# A nanobody interface on a CheW-like domain

## The starting design

The target was a CheW-like domain-containing protein from Pseudomonadota, possibly a single domain of it, and the binder was a 115-residue nanobody. All structures and binding outcomes described here were computed, and none was measured.

Target sequence: MAVNTQSIKCVILTLRKENVIVPNALVAEVISVKEVVETEDAPRWLLGNMSWRGEEVPLLSFEAAGGQDFPKVNLNTQAVVLYAVAKDGGVSKNPYMGLVMSGVPHVSFFSRDQIKSDIESLENTEEHPMVLQKVRINGASVSILDVDAMVAMVSGLAA

Starting nanobody: QVQLQESGGGLVQAGGSLRLSCAVSGITASKLDMYWYRQAPGKQRELVAIIWVIGRTFYADSAKGRFTISRDNTKNTVYLQMDNLKPEDTAVYYCNARSRRGDYWGQGTQVTVSS

The two are predicted to dock like this:
């Protein structure tokens, strides 16, 4: 395989107990969450819907998807708005999704060689539905956010 | 309004199999993450298996390779197939659903594995 030295611009999302990464191209905006309309029969990780730039945007919790309880959204809650693009180019019912954060996200650059570690050696990737894979970056294990899985989760694709 | 009803427990010899069922009413099981827990006498309740909305599954180490979680959306029912049962699998097994409205638990079904 030819060596690819190009860097990929990523955003490190600051969560309560860990950081995860997502390509910068999937990040639309970082916002303060104001009002959320809750959906009572939804899974615990779907906190509700918010209005952002005239769009109704589902707001998700990574921690709650992993089995932790996430407190109700308050005036200090920040979220990243992600583009909800299907992996195969299919039509997304929700063009955007929000993910709550616990801190300020950071931009970082990683080479493609750094990101493509073998995930079969990382036994716990199946433990979280929003994790695409774990990779090694300078010897450290880091989780890559699975945006396609998040789209499927919101769509309620039980088929 | 929301009810989870476990069934399928009982007495079985080691090496045997049981299929537990969790009938769900008042809410659509396919739109929630569904869990099986168990609690042996004198021990804390422990997670056994998860089936997420997208159909991915997770198993605790004690269950991997022997237990299978599944669901039948037409019956609004979640299953736990337990194969190659061991005496240490003896416990009350609980079905659990988590929603924004709250946690829902069944009453539990007793599984007893004799040696």
């Amino acid at each position: 395989m030819a060596v690819n030295t190009q860097s990929i611009k990523c955003v490190i999302l600051t969560l309560r107990k860990e950081n995860v990464i997502v390509p910068n191209a999937l990040v639309a905006e970082v916002i303060s969450v104001k009002e959320v309309v809750e959906t009572e029969d939804a899974p615990r990780w779907l906190l509700g819907n918010m209005s952002w730039r005239g769009e109704e945007v589902p707001l998700l919790s990574f921690e709650a998807a992993g089995g932790q309880d996430f407190p109700k959204v308050n005036l200090n809650t920040q979220a990243v708005v992600l583009y909800a693009v299907a992996k195969d180019g299919g039509v997304s019912k929700n063009p955007y999704m929000g993910l709550v954060m616990s801190g300020v996200p950071h931009v970082s650059f990683f080479s493609r060689d750094q990101i493509k570690s073998d995930i079969e050696s990382l036994e716990n990737t199946e433990e979280h539905p929003m994790v695409l894979q774990k990779v090694r970056i300078n010897g450290a294990s880091v989780s890559i956010l699975d945006v396609d899985a998040m789209v499927a989760m919101v769509s309620g694709l039980a088929a | 309004q929301v009810q989870l009803q476990e069934s399928g427990g009982g007495l079985v010899q080691a090496g045997g199999s049981l299929r537990l069922s969790c009938a769900v009413s008042g809410i659509t099981a396919s739109k929630l993450d569904m869990y099986w827990y168990r609690q042996a006498p004198g021990k804390q309740r422990e997670l056994v298996a998860i089936i997420w909305v997208i159909g991915r599954t997770f198993y605790a180490d004690s269950a991997k390779g022997r237990f299978t979680i599944s669901r039948d959306n037409t019956k609004n029912t979640v299953y736990l197939q337990m194969d190659n049962l061991k005496p240490e699998d003896t416990a009350v097994y609980y079905c659990n659903a988590r929603s924004r409205r709250g946690d829902y638990w069944g009453q539990g079904t007793q599984v007893t594995v004799s040696s």

Residues are numbered sequentially along each chain, without an antibody numbering scheme. The nanobody sat across the target's Glu38–Leu47 stretch, its Glu126–Val131 loop and a helix near its C-terminus. In CDR1, Asp33 hydrogen-bonded to target Trp45. In CDR2, Trp52 and Phe58 lay against the Glu126 loop, Val53 met Trp45, Ile54 rested on the helix, and Arg56 paired with target Asp146. CDR3 followed the Glu38 stretch, making salt bridges through Arg100, Arg101 and Asp103.

Each trial altered the nanobody and was compared with the reference, the best design up to that point.

## CDR2 and CDR1 contacts

Trial 1 changed Phe58 to Lys, and the variant's predicted binding outperformed the starting design. Phenylalanine had rested against target Glu127, whereas lysine lay along Glu126 and formed a salt bridge with it. A positive charge plausibly suited this acidic loop better than an aromatic ring. Although CDR3 lost some contact with target Glu40, the variant became the reference.

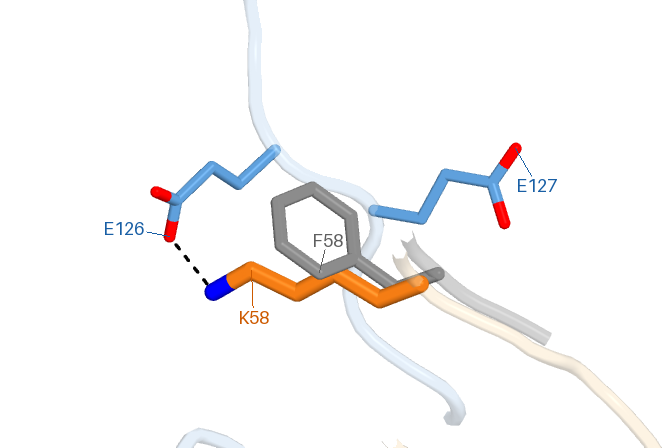
Phe58 to Lys beside target Glu126 and Glu127, with the old side chain gray, the new one orange and target residues blue, as in all close-ups. These views use one predicted model apiece and draw its polar contacts as dashes; the discussion ignores those that don't recur across predictions.

Trial 2 combined Lys31 to Tyr with Leu32 to Tyr in CDR1, and the result was likely much worse binding. Lys31 had lain against target Leu157 and hydrogen-bonded to its backbone, while Leu32 had touched target Pro43. The variant could not be placed reliably. The rings may have been too bulky, but neither substitution could be blamed individually, and both were discarded.

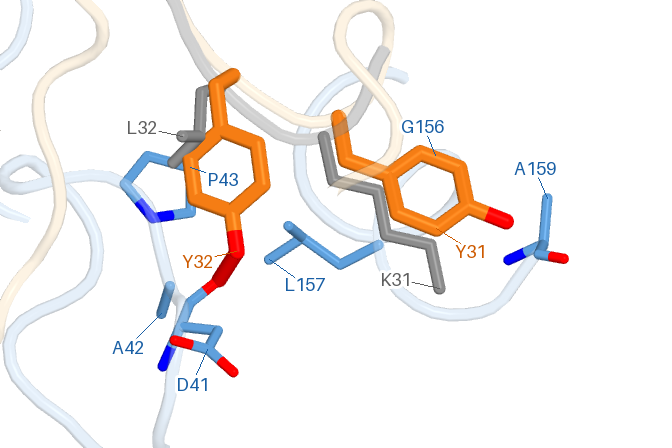
Lys31 to Tyr and Leu32 to Tyr near target Pro43, Gly156 and Leu157.

Trial 3 changed Ile54 to Phe, and predicted binding deteriorated. Isoleucine had sat on Ala152 and Met153 of the target helix. The ring kept those partners and also reached Pro129 and Ala149, so the contacts did not explain the decline. Ile54 was retained.

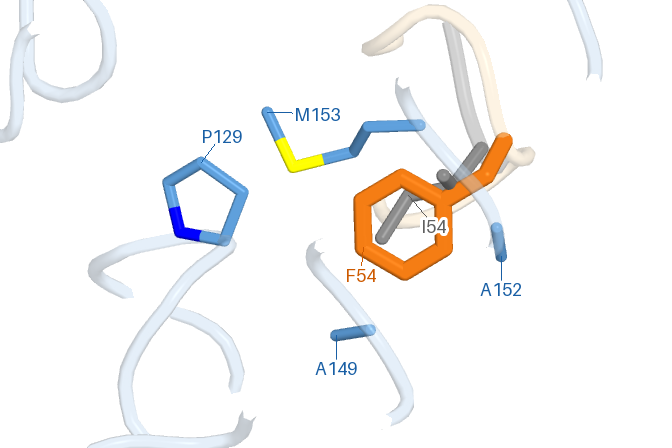
Ile54 to Phe among target Pro129, Ala149, Ala152 and Met153.

## Along the target's Glu38–Leu47 stretch

Trial 4 paired Ile27 to Tyr in CDR1 with Ser99 to Asn in CDR3, and the variant showed essentially unchanged predicted binding. Tyr27 only grazed target Asp41, which isoleucine had lain against. Asn99 kept serine's contact with Asp41 and added a backbone hydrogen bond to target Arg44. Nearby, CDR3 regained contact with target Glu40, but Arg100 lost contact with Pro43 and Arg44. These shifts may have offset each other, and the reference stood.

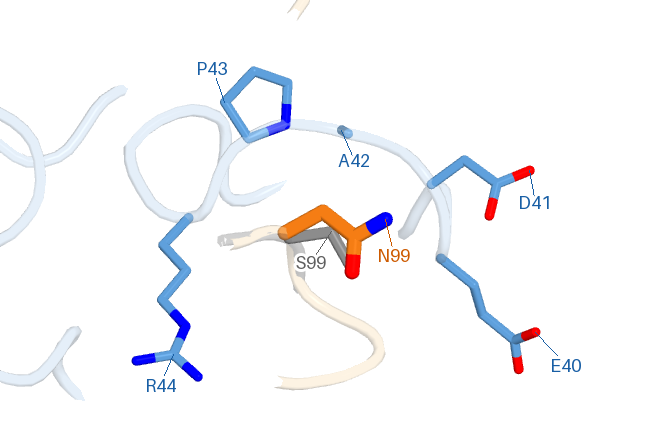
Ser99 to Asn beside target Asp41, Pro43 and Arg44.

In trial 5, the Arg100 to Leu variant was predicted to outperform the reference. Leucine gave up a salt bridge with target Glu38 and a contact with Pro43, but still lay against Glu38, Ala42, Arg44 and Leu47 and kept the backbone hydrogen bond to Ala42. The nanobody's Arg101 took over the Glu38 salt bridge while losing some contact with Glu40. A compact nonpolar side chain probably suited the surface by Ala42 and Leu47, and it removed a positive charge from beside Arg44. Leu100 was carried forward.

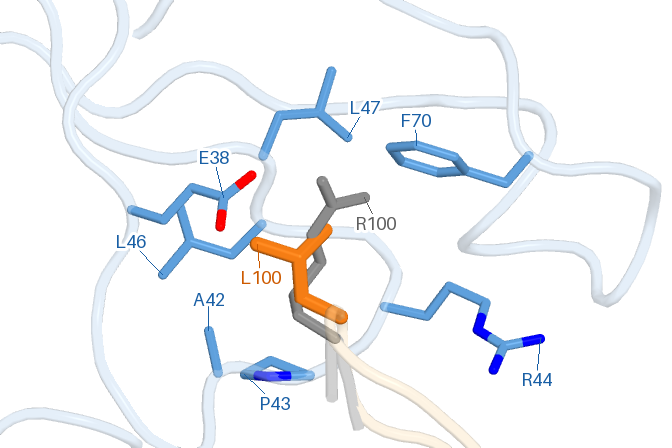
Arg100 to Leu among target Glu38, Ala42, Arg44 and Leu47.

## Charged and polar contacts around the site

Trial 6 combined Thr57 to Ala with Lys58 to Glu in CDR2, and the outlook was much worse binding. Thr57 had only brushed target Glu126 and Glu127. In the current reference, Lys58 lay against Glu127 without the earlier salt bridge. The variant yielded no trustworthy complex and was dropped. Repulsion between Glu58 and the acidic loop was a plausible cause, although the substitutions were not tested separately.

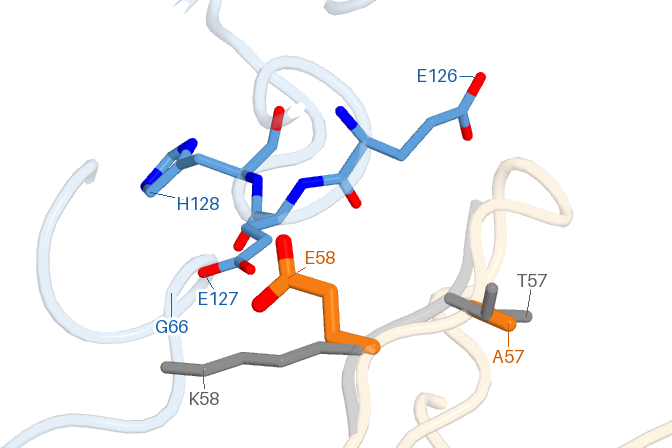
Thr57 to Ala and Lys58 to Glu, laid onto the earlier design's pose near target Glu126 and Glu127.

Trial 7 changed Lys31 to Arg, and predicted binding held steady. Like lysine, arginine lay against target Leu157 and hydrogen-bonded to its backbone. Either long, basic side chain appeared able to serve at this end of the helix, and Lys31 stayed.

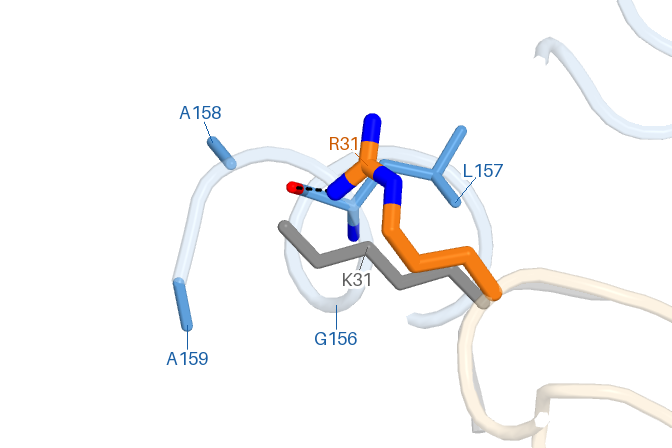
Lys31 to Arg beside target Gly156, Leu157 and Ala159.

Trial 8 paired Arg98 to Ile with Leu100 to Trp in CDR3, and the variant showed far poorer predicted binding. Arg98 had hydrogen-bonded to the backbone of target Gly67 and lain against Arg44 despite their like charges. No dependable binding geometry emerged for the variant. Isoleucine could not supply that side-chain hydrogen bond, and tryptophan may have overfilled leucine's place by Ala42 and Leu47. Either could have been responsible, and neither was kept.

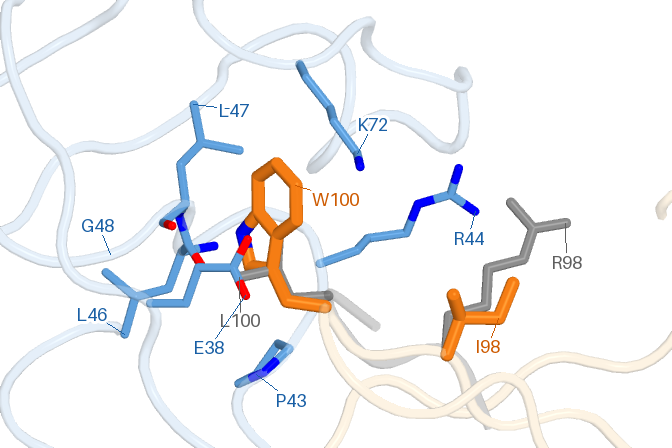
Arg98 to Ile and Leu100 to Trp near target Glu38, Arg44 and Leu47.

In trial 9, the Lys58 to Asn variant underperformed the reference in predicted binding. Asparagine kept the contact with target Glu127, added Glu126 and hydrogen-bonded to the backbone of Thr125. Elsewhere, hydrogen bonds were lost from Arg56 to target His128 and from Ser99 to target Arg44. Together with the phenylalanine and glutamate results, this suggested that positive charge mattered more here than added contact. Lys58 remained.

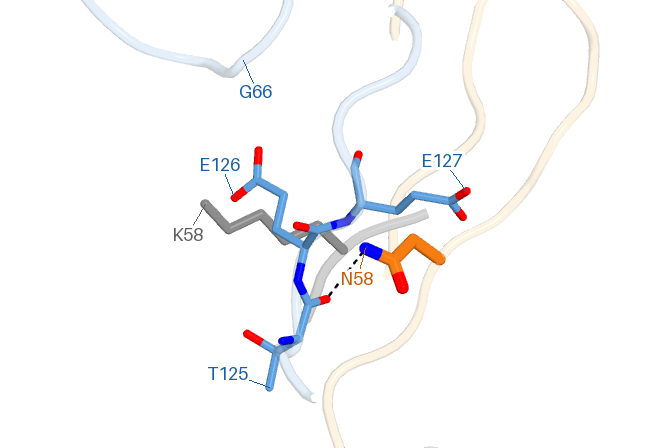
Lys58 to Asn beside target Thr125, Glu126 and Glu127.

Trial 10 changed Gly102 to Arg in CDR3, with likely no change in binding. Both residues hydrogen-bonded to target Arg44 through their backbone, and the new side chain found no additional partner. The reference kept glycine.

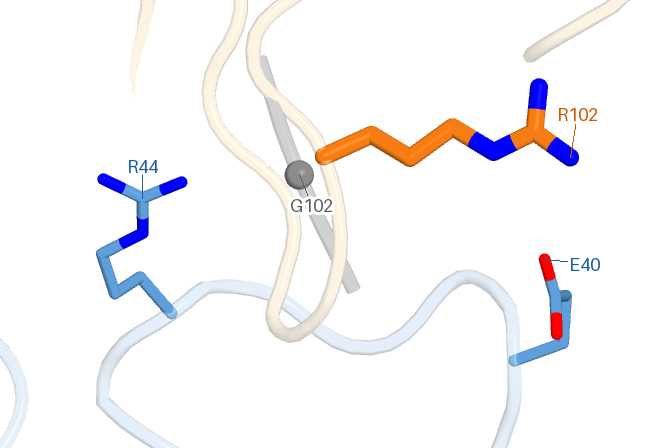
Gly102 to Arg near target Glu40 and Arg44.

## Target Trp45 and the neighboring helix

Trial 11 changed Asp33 to Glu, and modelled binding declined. Glutamate preserved the hydrogen bond to target Trp45 and also pressed against that residue, while the nanobody's Ser99 lost its backbone bond to target Arg44. The extra methylene may have disturbed a close fit, and Asp33 was retained.

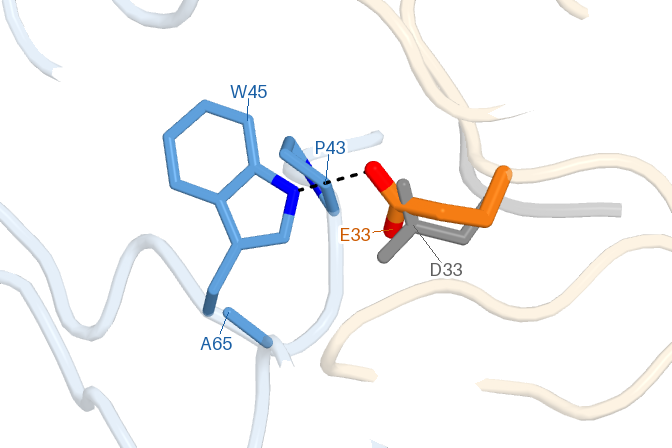
Asp33 to Glu beside target Pro43, Trp45 and Ala65.

Trial 12 combined Ile54 to Arg with Asp103 to Gln, and the variant showed much poorer predicted binding. In the reference, Ile54 covered target Ala149, Ala152 and Met153, and Asp103 formed a salt bridge with target Arg44. The variant's position was left uncertain. It brought a charge to a nonpolar patch and removed an ion pair, so either substitution could have contributed. Both were set aside.

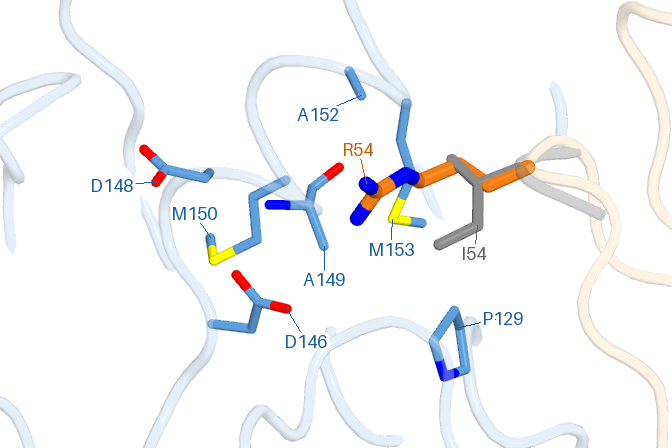
Ile54 to Arg, laid onto the earlier design's pose near target Pro129, Ala149, Ala152 and Met153.

In trial 13, the Asp33 to Tyr variant fell far below the reference in predicted binding. No reliable complex was obtained to show what replaced the hydrogen bond to target Trp45. With glutamate also unfavorable, the position appeared to have little room for anything longer than aspartate, which stayed.

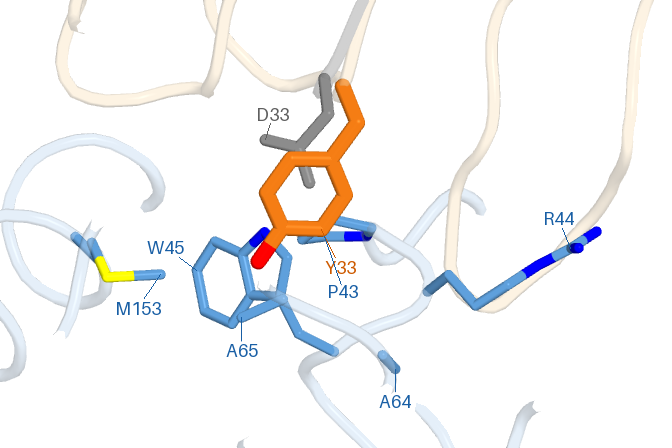
Asp33 to Tyr, laid onto the earlier design's pose near target Trp45, Ala65 and Met153.

Trial 14 paired Val53 to Leu with Ser99 to Leu, and the result was likely better binding. Valine had contacted target Trp45, whereas Leu53 also reached Met153 and Leu157. Leu99 kept the backbone hydrogen bond to target Arg44 and settled against Asp41. Arg98 gained a backbone bond with Arg44 and Arg101 drew closer to target Glu38, while Leu32 lost contact with target Pro43. Fuller nonpolar contact may explain the gain, but neither leucine was tested alone. Both entered the reference.

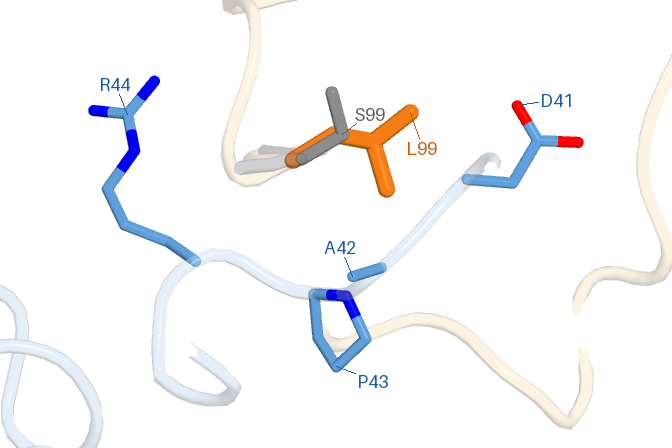
Ser99 to Leu beside target Asp41, Pro43 and Arg44.

## Nonpolar side chains of CDR2 and CDR3

Trial 15 changed Trp52 to Ile, and predicted binding deteriorated sharply. Tryptophan had lain against target Glu127 and Pro129 and hydrogen-bonded to the backbone of Ala65. The variant could not be positioned with confidence. Isoleucine lacks both the broad ring and its NH donor, so hydrophobicity alone seemed insufficient. Trp52 was kept.

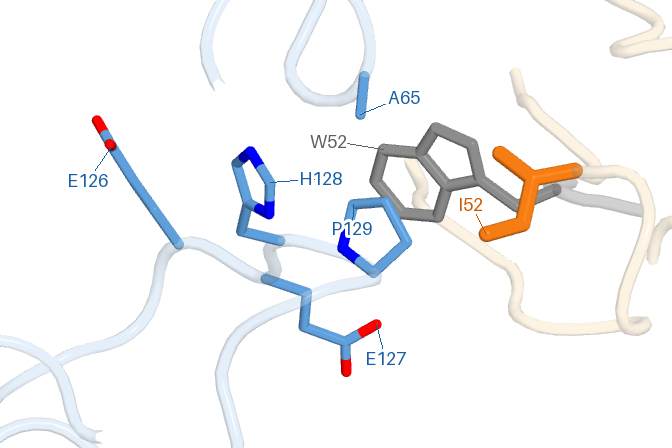
Trp52 to Ile among target Ala65, Glu127 and Pro129.

Trial 16 combined Ile54 to Ser with Leu100 to Asp, and the variant showed far poorer predicted binding. Ile54 had rested on target Pro129, Ala152 and Met153, and Leu100 on Glu38, Ala42 and Leu47. No credible arrangement was found for the variant. Serine offered little nonpolar surface, and aspartate would have put a negative charge near Glu38. Their effects could not be separated, and the reference stood.

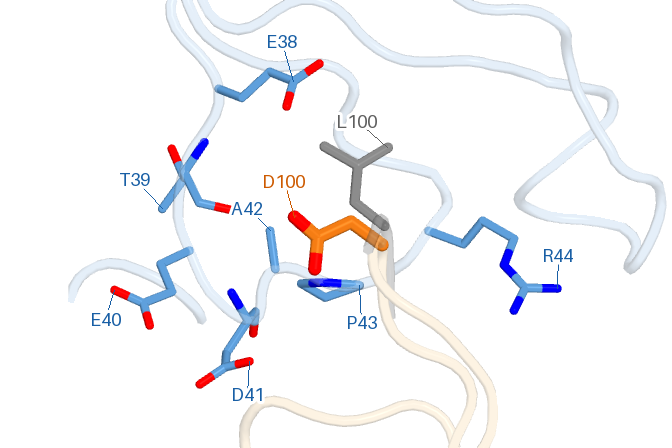
Leu100 to Asp beside target Glu38, Ala42 and Arg44.

## The interface as a whole

The best design came from trial 14 and carried Val53 to Leu, Phe58 to Lys, Ser99 to Leu and Arg100 to Leu. Its modelled interface was confident, and its predicted binding was far better than that of the starting design.

Final nanobody: QVQLQESGGGLVQAGGSLRLSCAVSGITASKLDMYWYRQAPGKQRELVAIIWLIGRTKYADSAKGRFTISRDNTKNTVYLQMDNLKPEDTAVYYCNARLLRGDYWGQGTQVTVSS

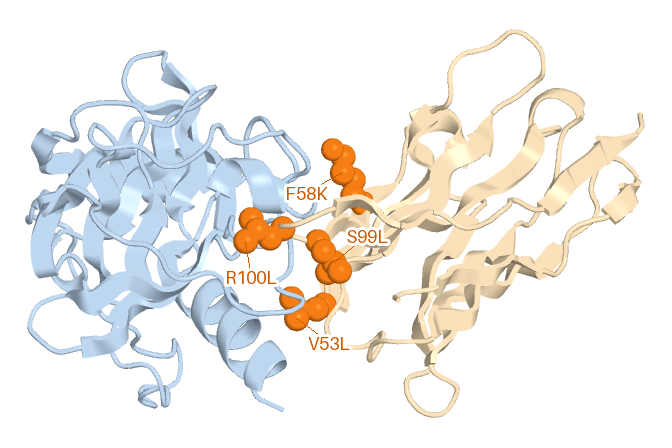
The final complex, with the target pale blue, the nanobody pale orange and side chains that differ from the start as orange spheres.

Against this target, the predictions favored medium-sized aliphatic side chains on the nonpolar patches: Ile54 on target Ala152 and Met153, and Leu100 by target Ala42 and Leu47. They also favored Leu53, spanning target Trp45 and the helix, together with Leu99 by target Asp41. Trp52 against target Pro129 and the short Asp33 at target Trp45 appeared important, as did a positive charge at position 58 facing the acidic loop.

The favored design also retained Arg56, Arg101 and Asp103 opposite target Asp146, Glu38 and Arg44, and Arg98 at the target's Gly67 backbone, although none was tested alone. Lys or Arg served at position 31, and Gly or Arg at 102.

The predictions argued against enlarging Asp33, replacing Trp52 with isoleucine, placing phenylalanine at 54 or removing the charge at 58. On the weaker evidence of paired substitutions, they also disfavored tyrosines at 31 and 32, polar or charged residues at 54, an acid at 58, and tryptophan or aspartate at 100. Overall, they favored side chains matched in size and charge to each patch over those that simply touched more of the target.